# Minibinder mutations against replication factor A protein 3

The target was replication factor A protein 3 from Lipomycetaceae, possibly a single domain of it.

Target sequence: MPADSTPRVNATHLHIYPNQTVRLVGKVMEINGDVAVLDAKGTVRVFVPSDNTMAIGHAFEVTGKVQPDLTIRMLDGTDFGTGLNMDNANTLADLVQRFPDIFFSK

Starting binder: MDDWERLLDRAERIAQGGPLDPSEREALNLIIKVLRDIAGEVPSSNRPYPRQIIRSMIRRLIAAIRRAARR

A model of the two together, with the target as the first chain:
């Protein structure tokens, strides 16, 4: 739906977007049933569908809705593999958040 | 030749030539640099979906720079 207006975040930004859909790139640290634990400049718990393809140690881009407890209900995910530098991914989120008029324009 | 390199070069040219605040221009140049680094970290041979996402991010960046330049 409004994919070009969907905020790109890391864990430090989740409190800004309650009940909104966000994009987050995180490294998968644990998978416990229907909950994946990702690291994206902080720990993020992501509720994943049963047919998810997450793998521990992979960077994933999660598109999902931020819940009141700052967890994410996953709507979509893309596997970025094991070679992505998480500092780069987290820095990208930090930078775009500094310029919402440019990147999240209405 | 990688298509995202051409797109990033275009984003860089627009960011340099646009009537942007100096702080906005510097941040956009950092974003371009970070995206260039990310693009090099995602292998292209067996994983086409992340490349499509990177290309989409770069196109959105170009659109954002153009919108900012018209403000």
């Amino acid at each position: 739906m409004p994919a070009d207006s969907t905020p790109r975040v890391n864990a430090t930004h989740l409190h800004i977007y309650p009940n909104q859909t966000v994009r987050l790139v995180g490294k998968v640290m644990e998978i416990n049933g229907d909950v994946a634990v990702l690291d994206a400049k902080g720990t993020v718990r992501v509720f994943v569908p049963s047919d998810n393809t997450m793998a521990i140690g992979h960077a994933f881009e999660v598109t999902g809705k931020v819940q009141p407890d700052l967890t994410i209900r996953m709507l979509d995910g893309t596997d970025f593999g094991t070679g992505l530098n998480m500092d780069n991914a987290n820095t990208l989120a930090d930078l775009v958040q500094r310029f919402p008029d440019i990147f999240f324009s209405k | 030749m990688d298509d995202w390199e051409r797109l990033l070069d275009r984003a860089e040219r627009i960011a340099q030539g646009g009537p942007l605040d100096p702080s906005e221009r510097e941040a956009l140049n950092l974003i371009i640099k970070v995206l260039r680094d990310i693009a090099g970290e995602v292998p292209s041979s067996n994983r086409p979906y992340p490349r499509q996402i990177i290309r989409s991010m770069i196109r959105r960046l170009i659109a954002a720079i153009r919108r900012a330049a018209r403000r």

All structures and effects on binding were computed predictions, not measurements.

## 1. Val34Met, Asp37Asn, Glu41Asp and Ala68Leu

We began with four binder mutations. Val34 lay against target Asn88 and Leu92, Asp37 grazed Asn88, and Ala68 met Ile102. Glu41 touched target Leu84 and hydrogen-bonded to Asn88 and the Asn85 backbone.

This candidate was predicted to impair binding. The pose shifted, Met34 moved to target Leu95, and Leu68 found no steady partner. Asp41 kept only the Asn88 bond, perhaps for lack of reach, though no mutation was isolated.

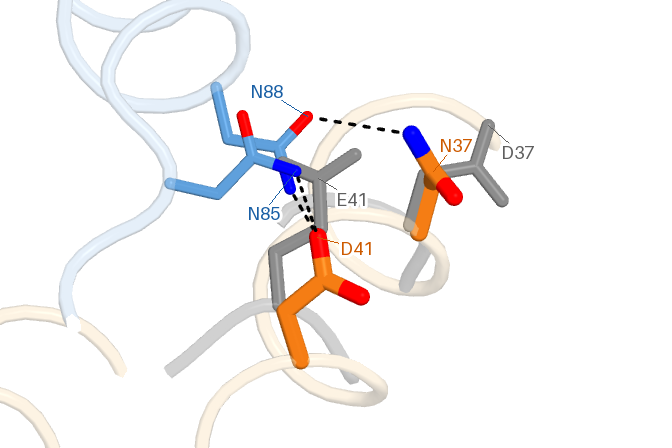
Glu41Asp and Asp37Asn near target Asn85 and Asn88, with old side chains gray, new ones orange and target residues blue. In every panel, a dashed line is a polar contact in that particular model; the text counts only contacts that most of the models share.

## 2. Leu61Lys

Next came Leu61Lys, in the binder's third helix, where leucine rested against target Phe103.

The change was predicted to be severely damaging, and the binder could not be placed reliably. A charged amine was probably a poor match for this hydrophobic spot.

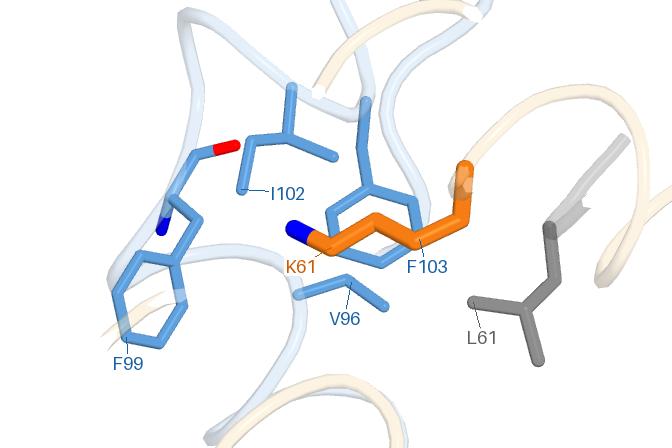
Leu61Lys, overlaid on the earlier pose, near target Phe99, Ile102 and Phe103.

## 3. Ala27Glu and Ile53Thr

Ala27, in the binder's second helix, touched target Phe99. Ile53, in the third, lay across target Glu61, Thr78 and Phe80.

Mutating them to glutamate and threonine was predicted to diminish binding sharply. No dependable pose emerged, so this candidate alone could not tell us which mutation mattered.

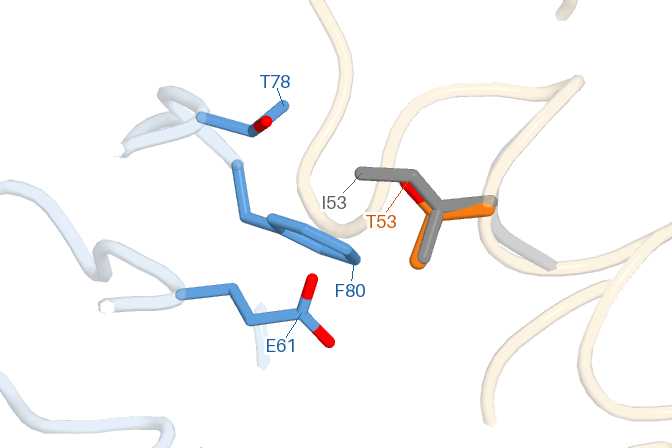
Ile53Thr, overlaid on the earlier pose, near target Glu61, Thr78 and Phe80.

## 4. Ser23Phe, Leu30Ile, Glu41Ser and Arg71Glu

Here, binder Ser23 and Arg71 only brushed target Phe99 and Ile102, respectively. Leu30 leaned on target Leu95, and Glu41 bonded to Asn85 and Asn88.

The four mutations scored far below the baseline, our best design so far, and left the pose uncertain. Serine may have been too short for those bonds, but the other changes could equally have contributed.

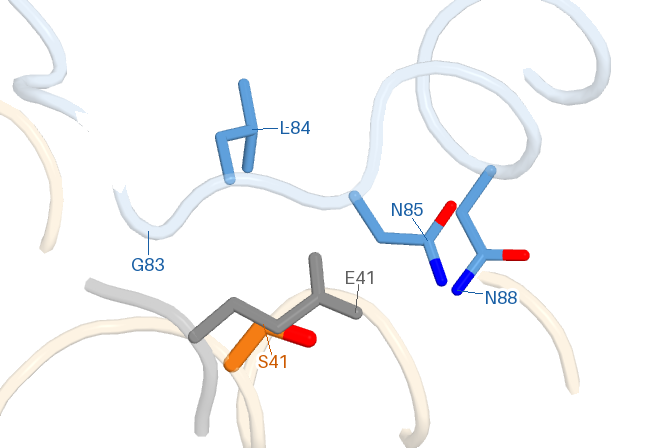
Glu41Ser near target Leu84, Asn85 and Asn88.

## 5. Asp37His and Arg47Gln

Binder Asp37 skimmed target Asn88, while Arg47, in the loop between the second and third helices, formed a salt bridge with target Asp79.

Histidine and glutamine in their places were predicted to be harmful. The pose shifted, Gln47 met target Gly83, and binder Val34 and Leu35 slid from Leu92 to Leu95. Losing the charge pair plausibly loosened the loop's hold, although His37 could not be cleared.

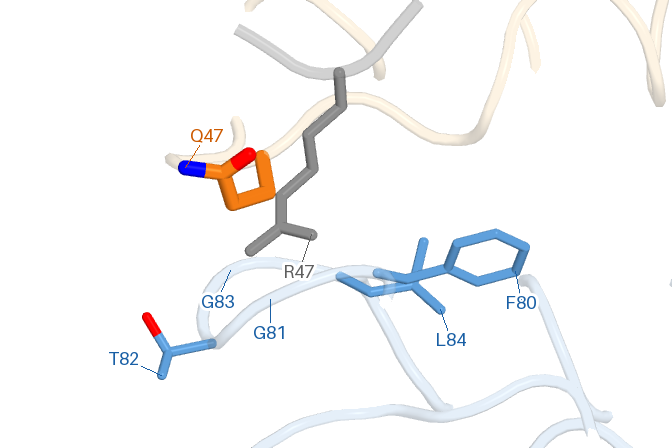
Arg47Gln near target Phe80, Gly83 and Leu84.

## 6. Leu20Ile and Val34Ile

Now consider two conservative mutations. Binder Leu20 sat in a loop without a steady target contact, and Val34 touched target Asn88 and Leu92.

The pair was predicted to improve binding and became the baseline. Ile34 met target Asn88 and Thr91, while Ile20 stayed off the interface. The extra carbon at 34 may have suited the target helix, but it was never tested alone.

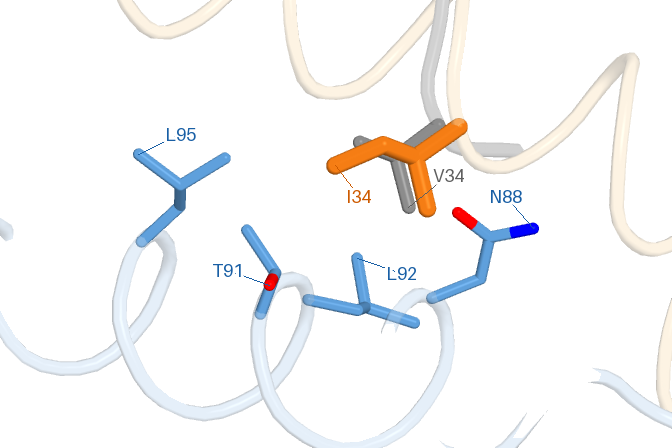
Val34Ile near target Asn88, Thr91 and Leu92.

## 7. Glu24Ala

In this baseline, Glu24, early in the binder's second helix, rested on target Phe99.

Trimming it to alanine was predicted to diminish binding. Ala24 hardly reached the ring, and binder Arg67 lost target Ile102. Glutamate's carbon stem had probably supplied useful packing.

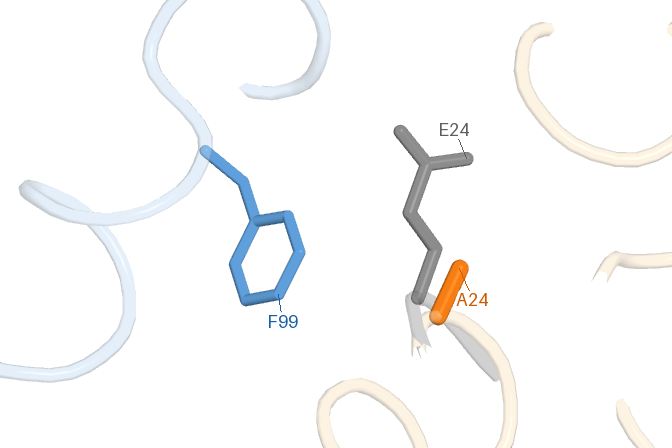
Glu24Ala beside target Phe99.

## 8. Ile38Met

Farther along that helix, binder Ile38 contacted target Leu84 and Asn88.

Methionine here was predicted to boost binding, and we carried it forward. It kept those partners and added target Ala89 and Leu92. A longer, unbranched side chain apparently reached farther into this largely hydrophobic patch.

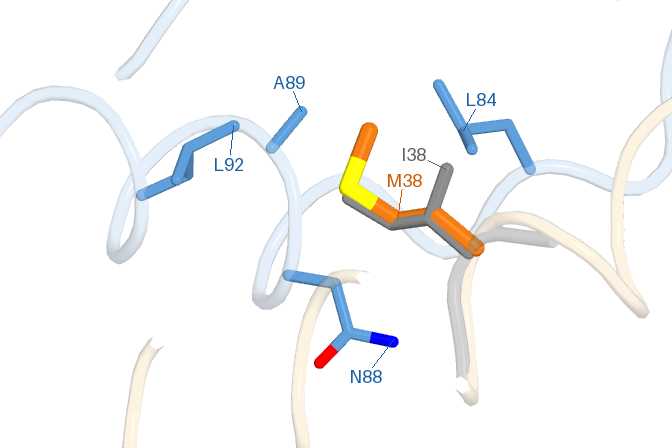
Ile38Met among target Leu84, Asn88, Ala89 and Leu92.

## 9. Pro50Ala

Pro50, near the start of the binder's third helix, lay against target Thr78 and Phe80.

Pro50Ala was predicted to be advantageous and joined the baseline. Alanine touched only Phe80, but binder Ile54 now reached that ring too, and Arg47 regained its salt bridge with target Asp79. Removing the rigid proline may have let these neighbors settle.

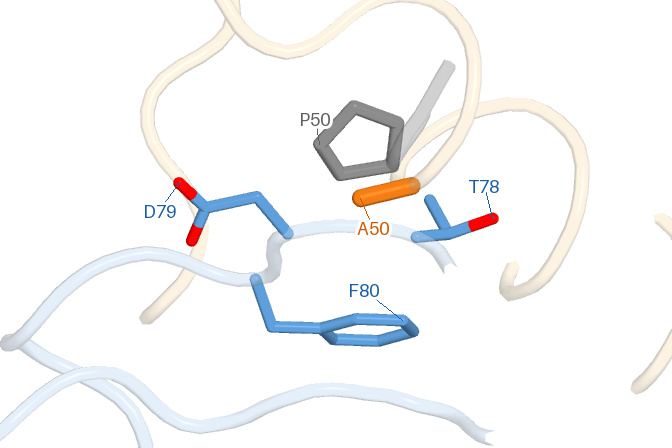
Pro50Ala near target Thr78, Asp79 and Phe80.

## 10. Ala27Glu, Ile31Met, Tyr49Lys and Ala64Leu

Binder Ala27 touched target Phe99, and Ile31 met Leu92, Leu95 and Phe103. Binder Tyr49 grazed target Thr78, while Ala64 faced Ile102 and Phe103.

Together, the mutations scored above the baseline, and all four were kept. Glu27 retained Phe99 and formed a salt bridge with target Arg98. Met31 lay against Leu95 and Phe99, Leu64 added Phe99 to its partners, and Lys49 remained peripheral. Fuller coverage of the ring and the new charge pair probably helped, though the credit could not be divided.

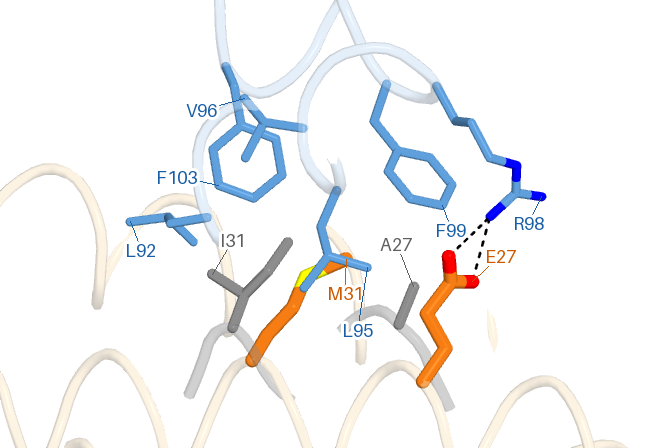
Ile31Met and Ala27Glu near target Leu95, Arg98 and Phe99.

## 11. Asn29Gln and Ile53Thr

Binder Asn29 had no lasting target contact, whereas Ile53 still spanned target Glu61, Thr78 and Phe80.

This pair of mutations was predicted to impair binding. Gln29 stayed clear, and Thr53 held only Phe80. The smaller, more polar threonine likely covered the target's strands less well.

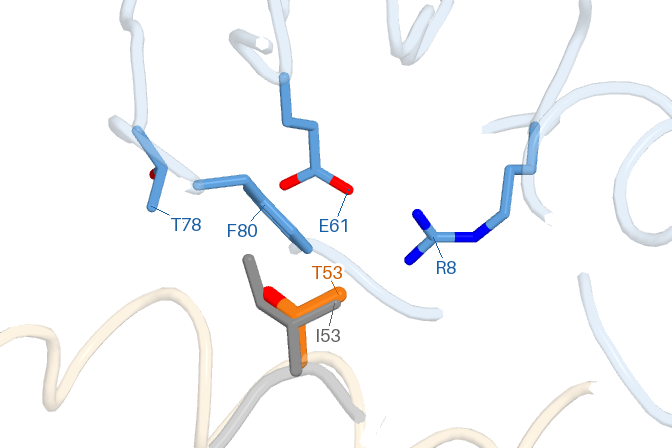
Ile53Thr near target Glu61, Thr78 and Phe80.

## 12. Ile34Ala, Met38Phe, Glu41Ala and Ile53Leu

These mutations all fell within the interface. Binder Ile34 touched target Asn88 and Thr91, Met38 nestled among Leu84, Asn88, Ala89 and Leu92, Glu41 bonded to Asn85 and Asn88, and Ile53 covered Glu61, Thr78 and Phe80.

The candidate was predicted to be very harmful. Ala34 touched target Leu92, Phe38 reached Arg8, Val25, Phe80 and Leu92, and Leu53 moved to Asp4 and Arg23. The hydrogen bonds at 41 and the Arg47 salt bridge vanished. The altered shapes seemed to disturb the whole fit, with no single cause evident.

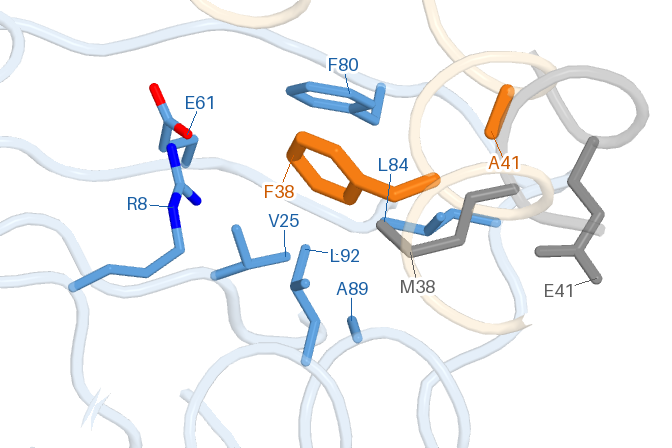
Met38Phe and Glu41Ala near target Arg8, Phe80, Leu84 and Leu92.

## 13. Glu41Gln and Ile53Thr

We returned to binder Glu41, bonded to target Asn85 and Asn88, and Ile53, lying over Glu61, Thr78 and Phe80.

With glutamine and threonine, the candidate scored below the baseline. Gln41 kept the Asn85 backbone bond and gained Gly83, but lost the Asn88 bond. Thr53 again held only Phe80, making it the recurring suspect.

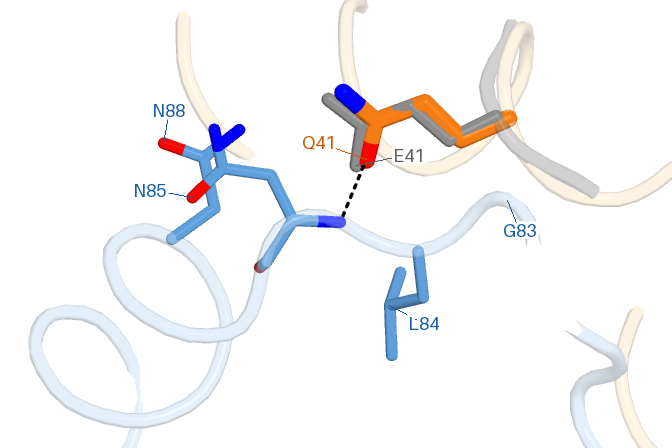
Glu41Gln near target Gly83, Asn85 and Asn88.

## 14. Asp3Glu

Asp3, in the binder's first helix, made no steady contact with the target.

Lengthening it to glutamate was predicted to be harmless, with no clear gain, so the baseline stood. Glu3 also stayed away, and the unchanged charge presumably gave the target little to notice.

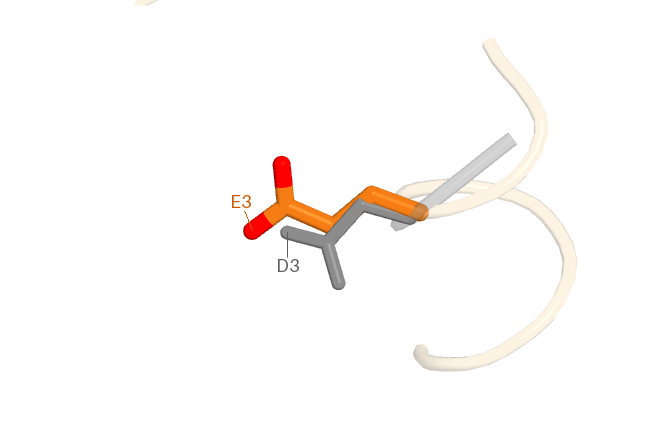
Asp3Glu, with no target residue close enough to draw.

## 15. Glu41Gln

This time Glu41Gln came alone, replacing the binder carboxylate that bonded to target Asn85 and Asn88.

It was predicted to be tolerated, scoring about level with the baseline, and was not kept. Gln41 preserved the backbone bond, touched Gly83 and Leu84, and gave up the Asn88 bond. The charge thus seemed dispensable, which pointed to Ile53Thr as the cost in candidate 13.

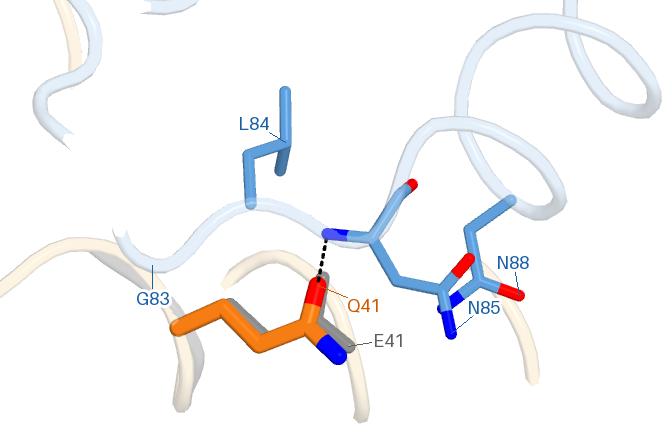
Glu41Gln beside target Leu84, Asn85 and Asn88.

## 16. Asp21Glu and Glu41Gln

Binder Asp21, a loop residue without a steady partner, became glutamate. Glu41, bonded to target Asn85 and Asn88, again became glutamine.

Predicted binding was essentially unchanged, and the baseline remained. Glu21 stayed off the target and Gln41 repeated its contacts, suggesting again that an amide of similar length sufficed.

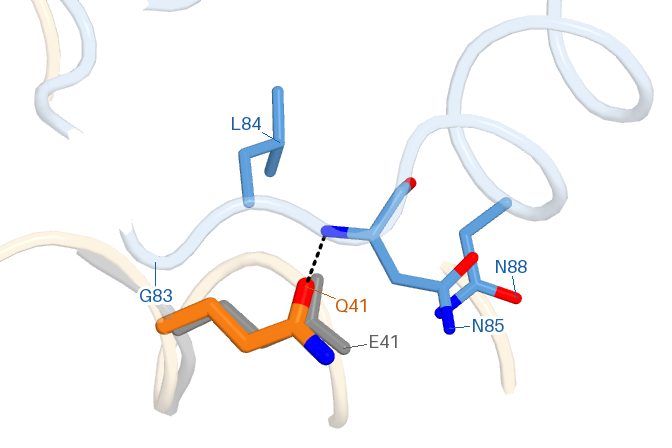
Glu41Gln near target Gly83, Leu84, Asn85 and Asn88.

## 17. Arg47Thr and Ala63Ile

Binder Arg47 stretched along target Asp79, Phe80 and Gly81, forming its salt bridge with Asp79. Ala63 only skimmed target Ile102.

These mutations were predicted to be highly damaging. Neither new residue held a steady contact, and binder Glu41 lost its bond to target Asn88. As in candidate 5, losing arginine's reach and charge was the likely cause, although it was never isolated.

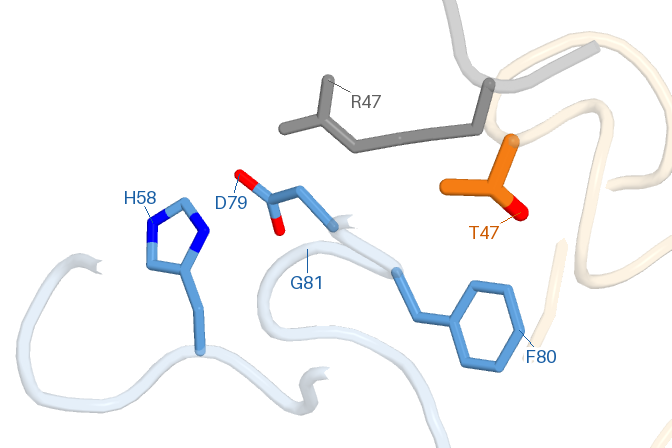
Arg47Thr near target Asp79, Phe80 and Gly81.

## What the predictions favored

Candidate 10 was the best overall, scoring far above the start with a confidently modelled interface. It carried Leu20Ile, Ala27Glu, Ile31Met, Val34Ile, Ile38Met, Tyr49Lys, Pro50Ala and Ala64Leu.

Final binder: MDDWERLLDRAERIAQGGPIDPSEREELNLMIKILRDMAGEVPSSNRPKARQIIRSMIRRLIALIRRAARR

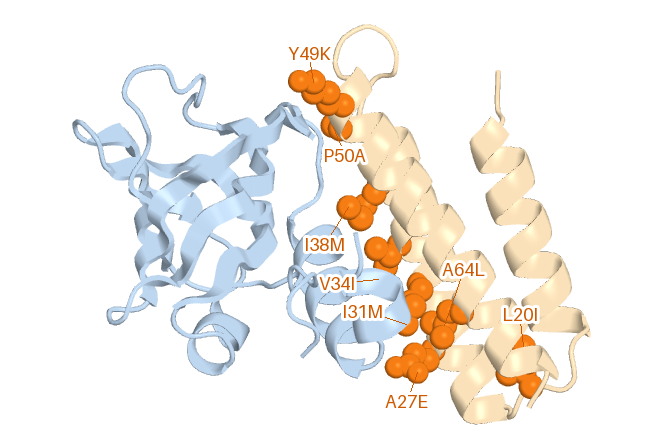
The final complex, with the target pale blue, the binder pale orange and the mutated side chains as orange spheres.

The predictions favored hydrophobic coverage of the target surface from Leu84 to Phe103. Binder Leu30, Met31, Ile34, Leu35, Met38 and Leu64 supplied it, with the clearest evidence for flexible methionine at 38. Around target Phe80, they favored small alanine at binder position 50 beside isoleucine at 53.

Among polar residues, the preferred design paired binder Arg47 with target Asp79, and binder Glu27 with target Arg98. At binder position 41, either glutamate or glutamine could reach the target's Asn85 backbone.

The changes to avoid, on these predictions, were lysine at 61, threonine at 53 and, at least in the earlier baseline, alanine at 24. Replacing Arg47 or shortening residue 41 also looked unfavorable, though both were seen only alongside other mutations.